Editing a nanobody against a Vibrio acylphosphatase

Our target is an acylphosphatase from Vibrio, with this sequence: MMPKGMKFKICGKVQGVGFRYHTAYFALSIGLTGYAKNLVEGDVEVVAFGTDTQLVQMAEFLVKGPRGSRVDGVVKEEIVDTAKRYNGFNIL

Our starting binder is this nanobody: QVQLQESGGGLVMTGGSLRLSCAVSGRTFSTLNMAWFRQAPGKEREFVSGMNSDGSITYSADSVKDRFTISRDKTKNTVYLQMNSLKPEDTAVYYCAAVRDLGLIFTRRPESYDYWGQGTQVTVSS

The predicted pose of the binder on its target:
Amino acid sequence: MMPKGMKFKICGKVQGVGFRYHTAYFALSIGLTGYAKNLVEGDVEVVAFGTDTQLVQMAEFLVKGPRGSRVDGVVKEEIVDTAKRYNGFNIL
Amino acid sequence: QVQLQESGGGLVMTGGSLRLSCAVSGRTFSTLNMAWFRQAPGKEREFVSGMNSDGSITYSADSVKDRFTISRDKTKNTVYLQMNSLKPEDTAVYYCAAVRDLGLIFTRRPESYDYWGQGTQVTVSS
């Protein structure tokens, strides 16, 4: 099966609260690759590659949010350009 | 295009239960993110519980997460809110809301929702 790429944008109290670290740890634990990145406007961008099941698990994690954060919204967009790959899950 | 109709509200004693229903018409049910909001007198409309379009993700406000459960019946195009262990603080008009699944998984912000029902009153007496 081909891995799918998904871009998530998470808004709320999600910067400066350990969100990216907890997200990267979770992603690695279930086998996703990609990154979590702080955006200038205060949101977090998460790009993840994996199976449909893994991507649903990531979405569930992001909606709940790790302790210390408050997630107010999550938007996803499928990544159609699959040329770019990641070997792990980075914090940017 | 999309119409929402709530039912099931009423008067209930503290500790009681109610189930709210939201009938969805317009035949776009599987493409909609659904949520329940409530508004008490003198307060702003607040998020209660939500479900994404394919039903794989549900989420609830911390104040109700152990007491309220969102569910659906796809064959009836209906979303439910099961409310248990009701408290006087739950007294409010409850609204069903929907928005197209154009990439949105979750939002607690009322302004993100395009379609709204008329509301159903829930009154919890002490």
């Amino acid at each position: 099966m081909m891995p799918k790429g998904m871009k998530f944008k998470i808004c709320g109290k999600v910067q400066g609260v350990g969100f990216r670290y907890h997200t990267a740890y979770f992603a690695l634990s279930i086998g996703l690759t990609g990154y979590a990145k702080n955006l200038v406007e205060g949101d977090v961008e998460v790009v993840a590659f994996g199976t449909d099941t893994q991507l649903v698990q990531m979405a569930e994690f992001l909606v709940k949010g790790p302790r210390g954060s408050r997630v107010d919204g999550v938007v996803k967009e499928e990544i159609v350009d699959t040329a770019k790959r990641y070997n792990g899950f980075n914090i940017l | 295009q999309v119409q929402l109709q709530e039912s099931g509200g009423g008067l209930v004693m503290t500790g009681g239960s109610l189930r709210l229903s939201c009938a969805v018409s317009g035949r776009t049910f599987s493409t909609l993110n659904m949520a329940w909001f409530r508004q008490a007198p003198g307060k702003e409309r607040e998020f209660v519980s939500g479900m994404n379009s394919d039903g794989s993700i549900t989420y609830s406000a911390d104040s109700v997460k152990d007491r309220f459960t969102i569910s659906r019946d796809k064959t009836k195009n209906t979303v439910y809110l099961q409310m248990n262990s009701l408290k006087p603080e739950d007294t409010a008009v409850y609204y069903c809301a929907a928005v197209r699944d154009l990439g949105l998984i979750f939002t607690r912000r009322p302004e993100s929702y395009d379609y709204w029902g008329q509301g159903t009153q829930v009154t919890v007496s002490s």

The site combines a helical surface of the target, with Val56, Ala59, Glu60, Val63 and Lys64, and strand residues Phe8 and Val71 through Lys76. The nanobody's CDR2 loop faces the helical part, while CDR3 runs along the strand. Residues are numbered sequentially along each chain, without an antibody numbering scheme. Every structure and outcome here is a computer prediction, with nothing measured.

Each variant is made from the best design so far, which we call the template, and its edits are dropped unless we say they carry forward. Edits are always in the binder.

We begin with isoleucine 105 to glutamine, in CDR3. The isoleucine rests against the target's Phe8, Val74 and Lys76, and its backbone hydrogen-bonds with that of Val74. What this variant does to predicted binding, relative to the template, is reduce it. No reliable pose emerges, so we have no new contacts to inspect, but a polar amide probably suits this greasy patch poorly.

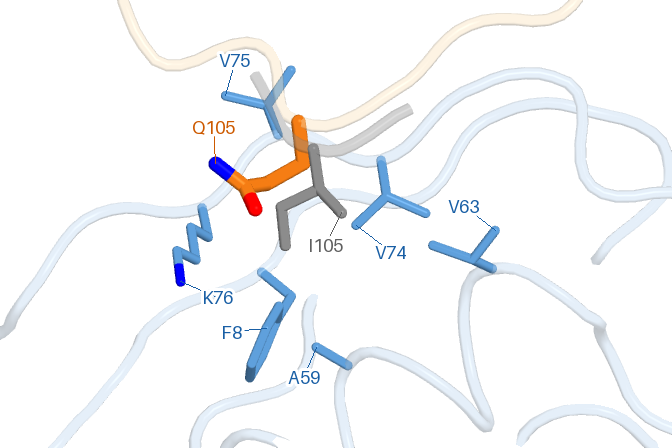
Isoleucine 105 to glutamine near the target's Phe8, Val74 and Lys76, with the old side chain gray, the new one orange and target residues blue. The close-ups each come from a single predicted structure, whose polar contacts are dashed; the text counts only contacts that most of the models share.

Next door, we take leucine 104 to phenylalanine. The leucine only grazes the target's Val74 and Val75. Once this edit is made, the binder is expected to grip more loosely than the template does. Its placement becomes uncertain, and such light original contacts do not explain why.

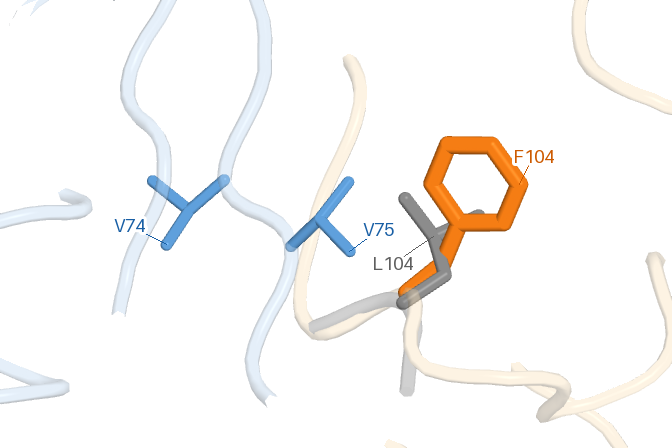
Leucine 104 to phenylalanine, beside the target's Val74 and Val75.

Now phenylalanine 106 to asparagine. The ring lies against the target's Val63, Val71, Asp72 and Gly73, while the backbone pairs with Val74. The edit appears to impair predicted binding. There is no dependable model of the complex, but a small polar group presumably cannot replace a ring that spans helix and strand.

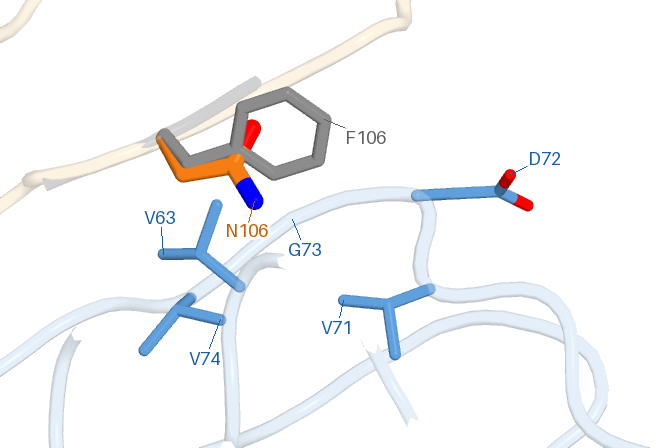
Phenylalanine 106 to asparagine, with the target's Val63 and Val71 through Val74.

We pair leucine 104 to tyrosine with threonine 107 to alanine. The leucine brushes the target's Val74 and Val75, and the threonine brushes Asp72 and Gly73. What the pair does to computed binding is weaken it, and the pose is left unresolved. This echoes the earlier aromatic at 104, though either edit could be responsible.

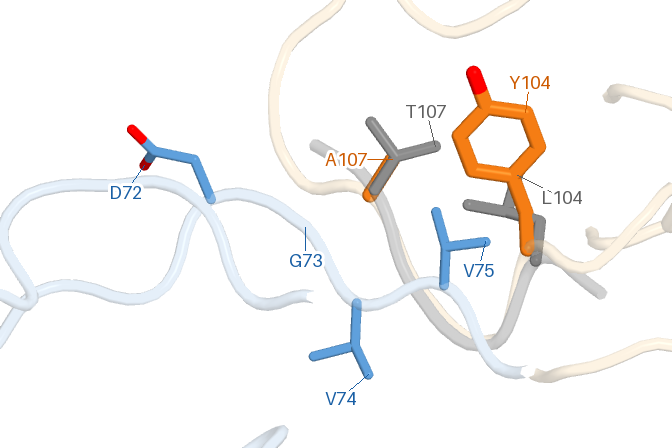
Leucine 104 to tyrosine and threonine 107 to alanine, along the target's Asp72 through Val75.

We move to arginine 108 to glycine. The arginine lies against the target's Asp72, forms a salt bridge and a backbone pairing with it, and hydrogen-bonds to the backbone of Val71. With glycine here, the modelled grip is looser than the template's, and no convincing pose is found. Glycine offers Asp72 no side chain, and it may also make the loop too flexible.

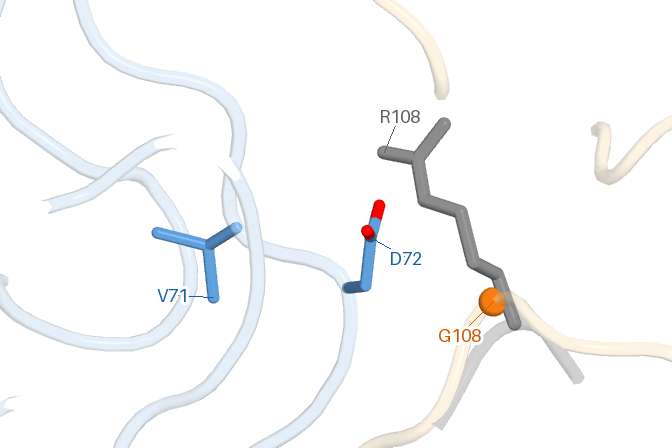
Arginine 108 to glycine, by the target's Val71 and Asp72.

At the same position, consider arginine 108 to tryptophan, replacing those contacts with the target's Val71 and Asp72 by a large ring system. This appears to impair binding in the prediction, and the binder has no well-defined position. A bulky, mostly nonpolar group is probably a poor partner for an aspartate.

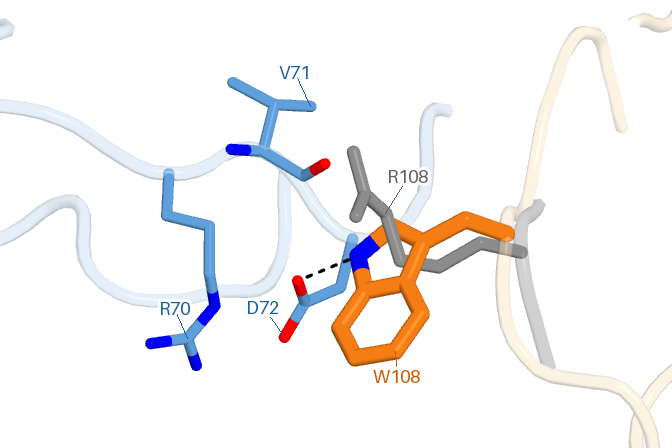
Arginine 108 to tryptophan, near the target's Arg70, Val71 and Asp72.

Further along CDR3 comes proline 110 to alanine. The proline makes no lasting contact with the target. Relative to the template, the variant reduces predicted binding and yields no trustworthy pose. Contacts cannot account for this, although proline restricts the backbone and may help hold the loop in shape.

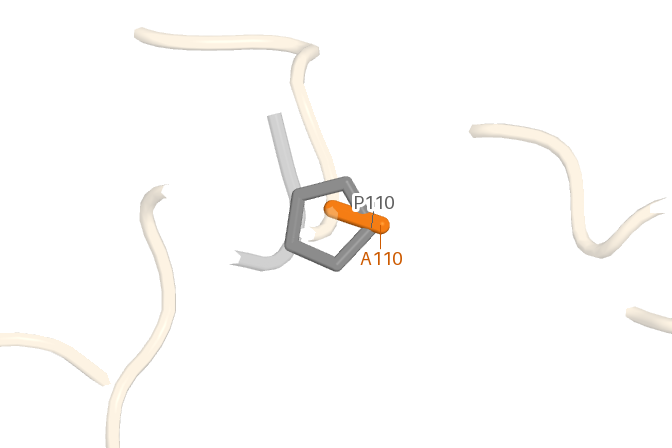
Proline 110 to alanine, with no target residue close enough to draw.

We return to the residue lying on the target's Phe8, Val74 and Lys76, with isoleucine 105 to asparagine. Once this is made, the binder is expected to hold on more loosely. As with glutamine, the pose is uncertain, and two amides of different length now suggest that the patch prefers hydrocarbon.

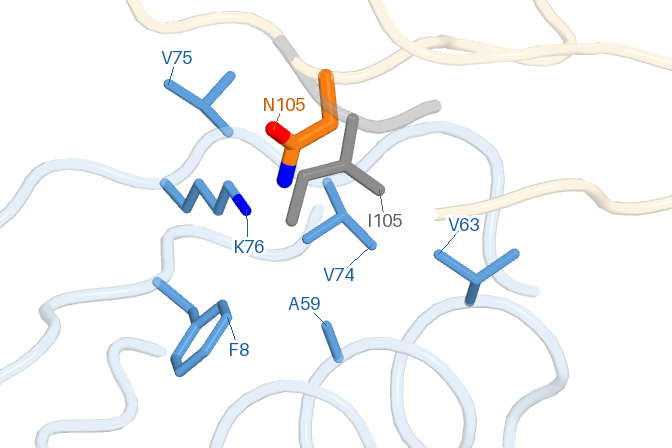
Isoleucine 105 to asparagine, among the target's Phe8, Val74 and Lys76.

In CDR2, we combine serine 56 to lysine with tyrosine 59 to glutamine. The serine just reaches the target's Glu60, and the tyrosine leans on Val63. Together they appear to improve predicted binding greatly, and this variant becomes the template.

The binder's Gln59 keeps the Val63 contact and adds hydrogen bonds to the target's backbone at Val63 and Lys64. The binder's Lys56 only skims Glu60, and its Phe106 loses touch with Gly73. The new hydrogen bonds are a plausible source of the gain, since an amide is well suited to exposed backbone groups, but we cannot separate the two edits.

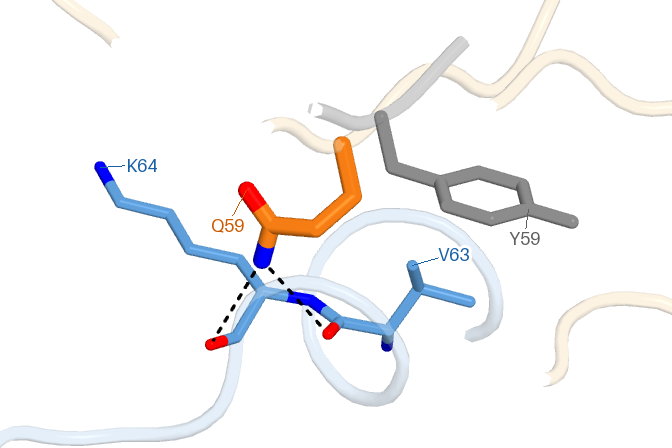
Tyrosine 59 to glutamine, with the target's Val63 and Lys64.

Back in CDR3, we try leucine 104 to serine with threonine 107 to isoleucine. Both original residues sit lightly on the target's strand, between Asp72 and Val75. What this variant does to computed binding, relative to the new template, is reduce it sharply. No credible pose remains. Either residue might support the loop's shape, but their sparse contacts offer no explanation.

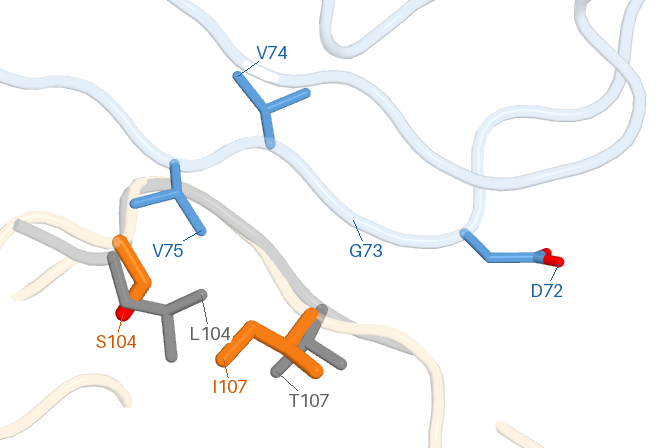
Threonine 107 to isoleucine and leucine 104 to serine, along the target's Asp72 through Val75.

Now arginine 108 to asparagine, at the residue that bonds to the target's Val71 backbone and makes a salt bridge with Asp72. After this edit, the binder is predicted to grip more tightly, and we carry it forward into the template.

Asn108 gives up the salt bridge and the Val71 bond, but it still lies against Asp72, keeps the backbone pairing and forms a further hydrogen bond to that residue. So positive charge is not required here. Taken with glycine and tryptophan, which were tried on the earlier template, this suggests a preference for a polar partner for Asp72, and a short one may be easier to hold in place.

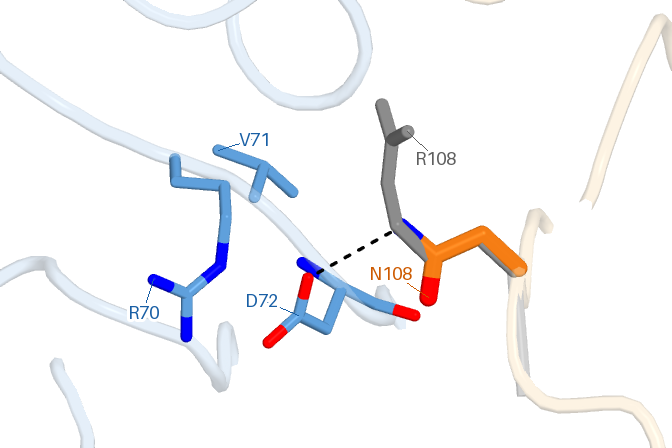
Arginine 108 to asparagine, near the target's Arg70, Val71 and Asp72.

We next combine glutamine 59 to tyrosine, a reversion, with threonine 107 to leucine. The glutamine hydrogen-bonds to the target's Val63 backbone and touches Val63 and Lys64, while the threonine grazes Asp72 and Gly73. The pair appears to impair predicted binding severely, leaving no settled pose. Losing the amide's hydrogen bond is a reasonable suspect, but so is the change at 107.

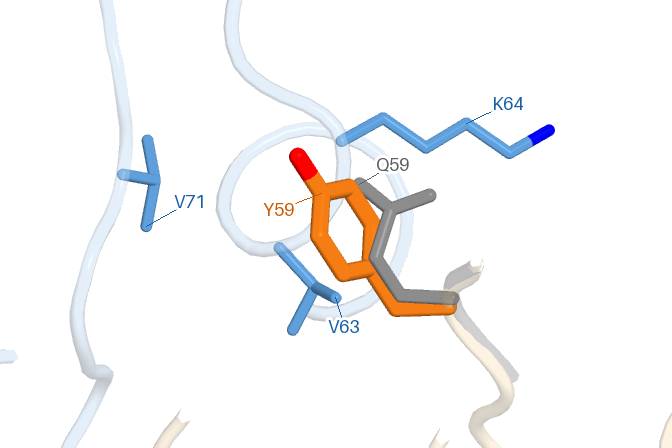
Glutamine 59 to tyrosine, with the target's Val63, Lys64 and Val71.

Here we take glutamine 59 to methionine and phenylalanine 106 to methionine. The glutamine bonds to the target's Val63 backbone, and the ring now rests on Val63 and Asp72. What this variant does to modelled binding is lower it a great deal.

The binder's Met59 touches Val63 and Val71 but makes no hydrogen bond, and its Thr58 loses a backbone hydrogen bond to Lys64. Met106 keeps Val63 and the backbone pairing with Val74, but loses Asp72. Both the polar anchoring and the ring's coverage are diminished, so either could matter.

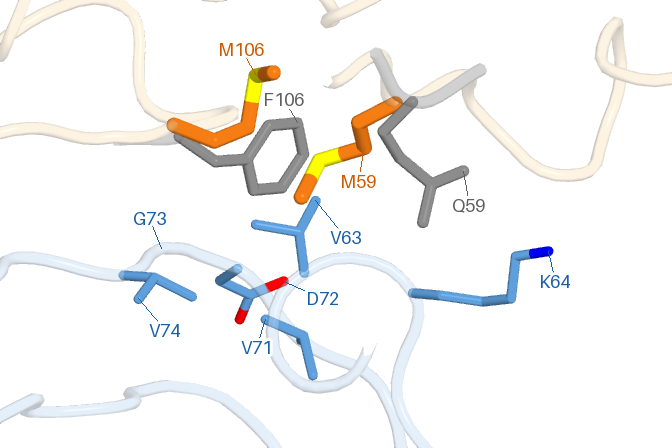
Phenylalanine 106 to methionine and glutamine 59 to methionine, with the target's Val63, Lys64 and Val71 through Val74.

Then we have phenylalanine 106 to alanine, on its own, removing the ring from the target's Val63 and Asp72. The binder is now expected to grip far more loosely than the template, and it cannot be placed with confidence. Alanine is nonpolar, so hydrophobic character alone seems insufficient, and the position probably needs the ring's broad surface.

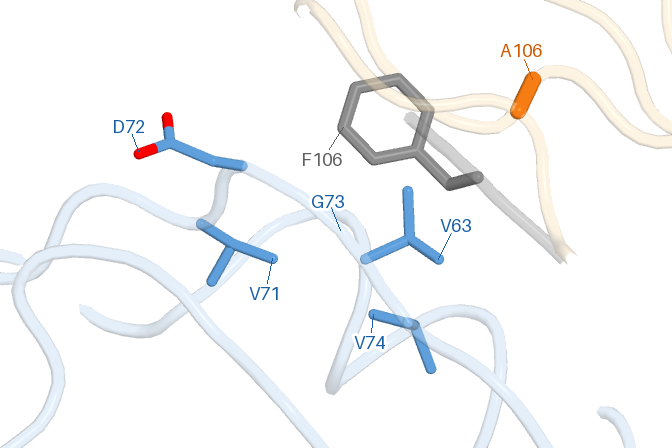
Phenylalanine 106 to alanine, laid onto the earlier design's pose, with the target's Val63 and Val71 through Val74.

One residue earlier, we make isoleucine 105 to phenylalanine, where the side chain meets the target's Phe8, Val74 and Lys76. This appears to impair predicted binding heavily, with no reliable pose. Since the amides also fared poorly, the patch likely selects for shape as well as greasiness, and a rigid ring may not fit.

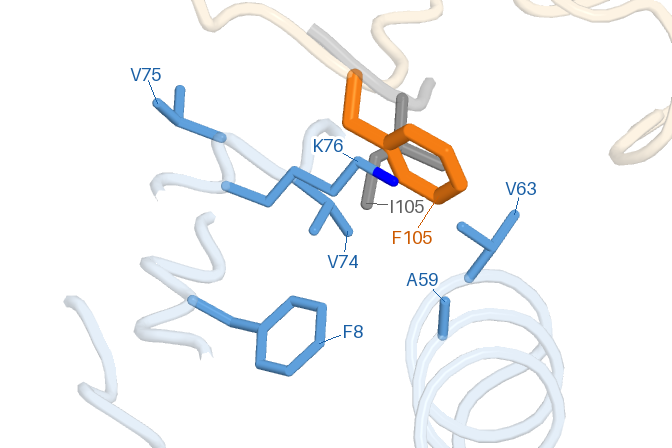
Isoleucine 105 to phenylalanine, among the target's Phe8, Val74 and Lys76.

Now phenylalanine 106 to tyrosine, adding a hydroxyl to the ring that sits on the target's Val63 and Asp72. What this does to predicted binding is improve it, and the edit joins the template. Tyr106 keeps those contacts and the backbone pairing with Val74, and regains contact with Val71. No hydrogen bond from the hydroxyl is seen, so the gain may come from a better seated ring.

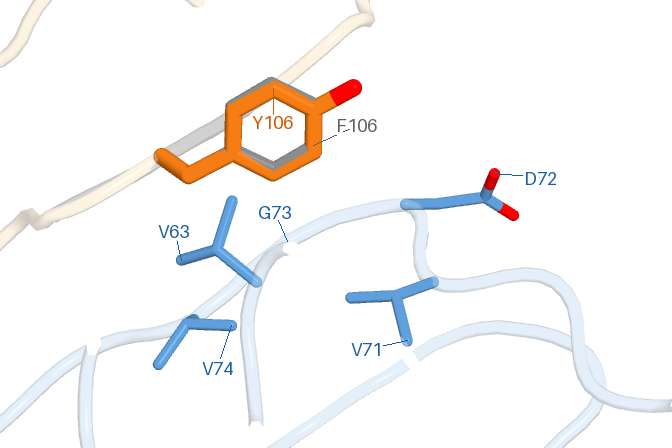
Phenylalanine 106 to tyrosine, with the target's Val63 and Val71 through Val74.

Over in CDR1, we try leucine 32 to tyrosine, at a residue with no persistent target contact. Once this is made, the binder is expected to grip about as tightly as the template, which stays unchanged. The tyrosine does not engage the target either, which probably explains the indifference.

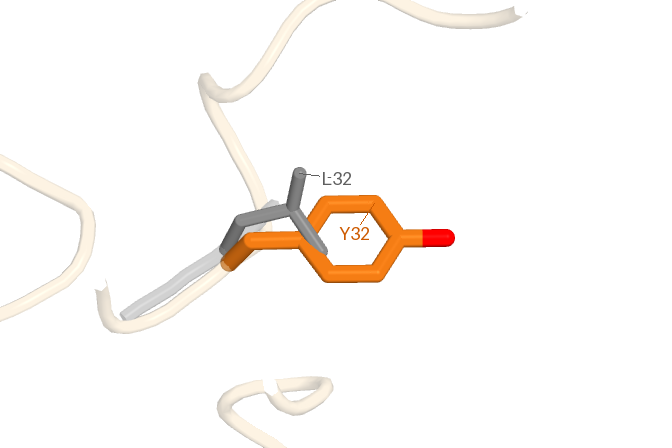
Leucine 32 to tyrosine, with no target residue near enough to show.

We pair lysine 56 to glutamine with isoleucine 105 to leucine. The lysine skims the target's Val56 and Glu60, and the isoleucine sits on Phe8, Val74 and Lys76. The pair appears to have essentially no effect on predicted binding, so we keep the template.

The binder's Gln56 stays just as peripheral. Leu105 preserves the isoleucine's contacts and also reaches the target's Ala59. Unless the two effects cancel, the charge at 56 matters little and a similarly sized aliphatic residue serves at 105.

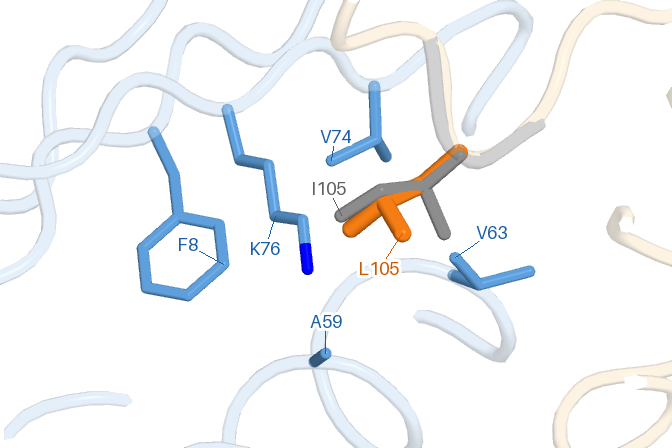
Isoleucine 105 to leucine, with the target's Phe8, Ala59, Val74 and Lys76.

In CDR3, we take glycine 103 to valine. The glycine pairs its backbone with that of the target's Lys76. What this variant does to computed binding is reduce it greatly. Val103 keeps the hydrogen bond and even adds contact with Val75, so the contacts do not explain the loss. The loop may need a backbone conformation that glycine adopts more easily.

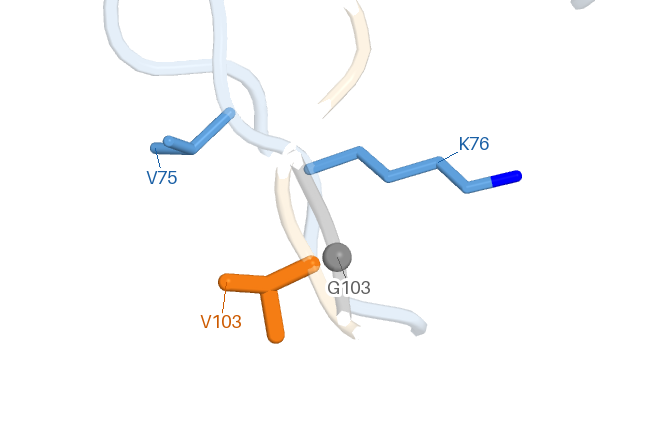
Glycine 103 to valine, beside the target's Val75 and Lys76.

The best design overall carries serine 56 to lysine, tyrosine 59 to glutamine, phenylalanine 106 to tyrosine and arginine 108 to asparagine. Its interface is confidently modelled, and its predicted binding is far better than at the start.

Here is its sequence: QVQLQESGGGLVMTGGSLRLSCAVSGRTFSTLNMAWFRQAPGKEREFVSGMNSDGKITQSADSVKDRFTISRDKTKNTVYLQMNSLKPEDTAVYYCAAVRDLGLIYTNRPESYDYWGQGTQVTVSS

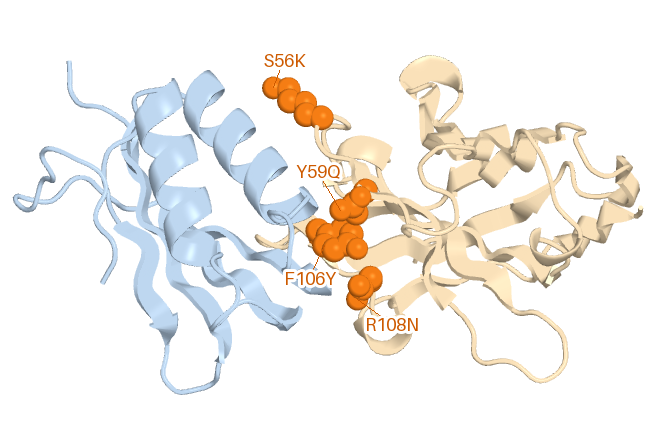
The whole final complex, with the target pale blue, the binder pale orange and the side chains that differ from the start as orange spheres.

So what does this target want? The predictions favor a CDR3 that pairs with the target's strand, through backbone hydrogen bonds from the binder's 103, 105, 106 and 108 to Lys76, Val74 and Asp72. Along that stretch, they favor glycine at 103, isoleucine or probably leucine at 105 against Phe8, an aromatic ring at 106 against Val63 and Val71, preferably tyrosine, and asparagine at 108 for Asp72.

In CDR2, they favor glutamine at 59 bonding to the target's Val63 backbone, although it was never changed alone. Beside it, the binder's unedited Ile57 rests on the target's Ala59, Glu60 and Val63, and Thr58 bonds to Lys64. Binder positions 32 and 56 look more forgiving.

The predictions argue against amides or phenylalanine at 105, small residues at 106, glycine or tryptophan at 108, and valine at 103. They also favor leaving the binder's Leu104, Thr107 and Pro110 alone. These make little or no contact, yet every variant that changed them fared worse, though 107 was only ever edited alongside another position.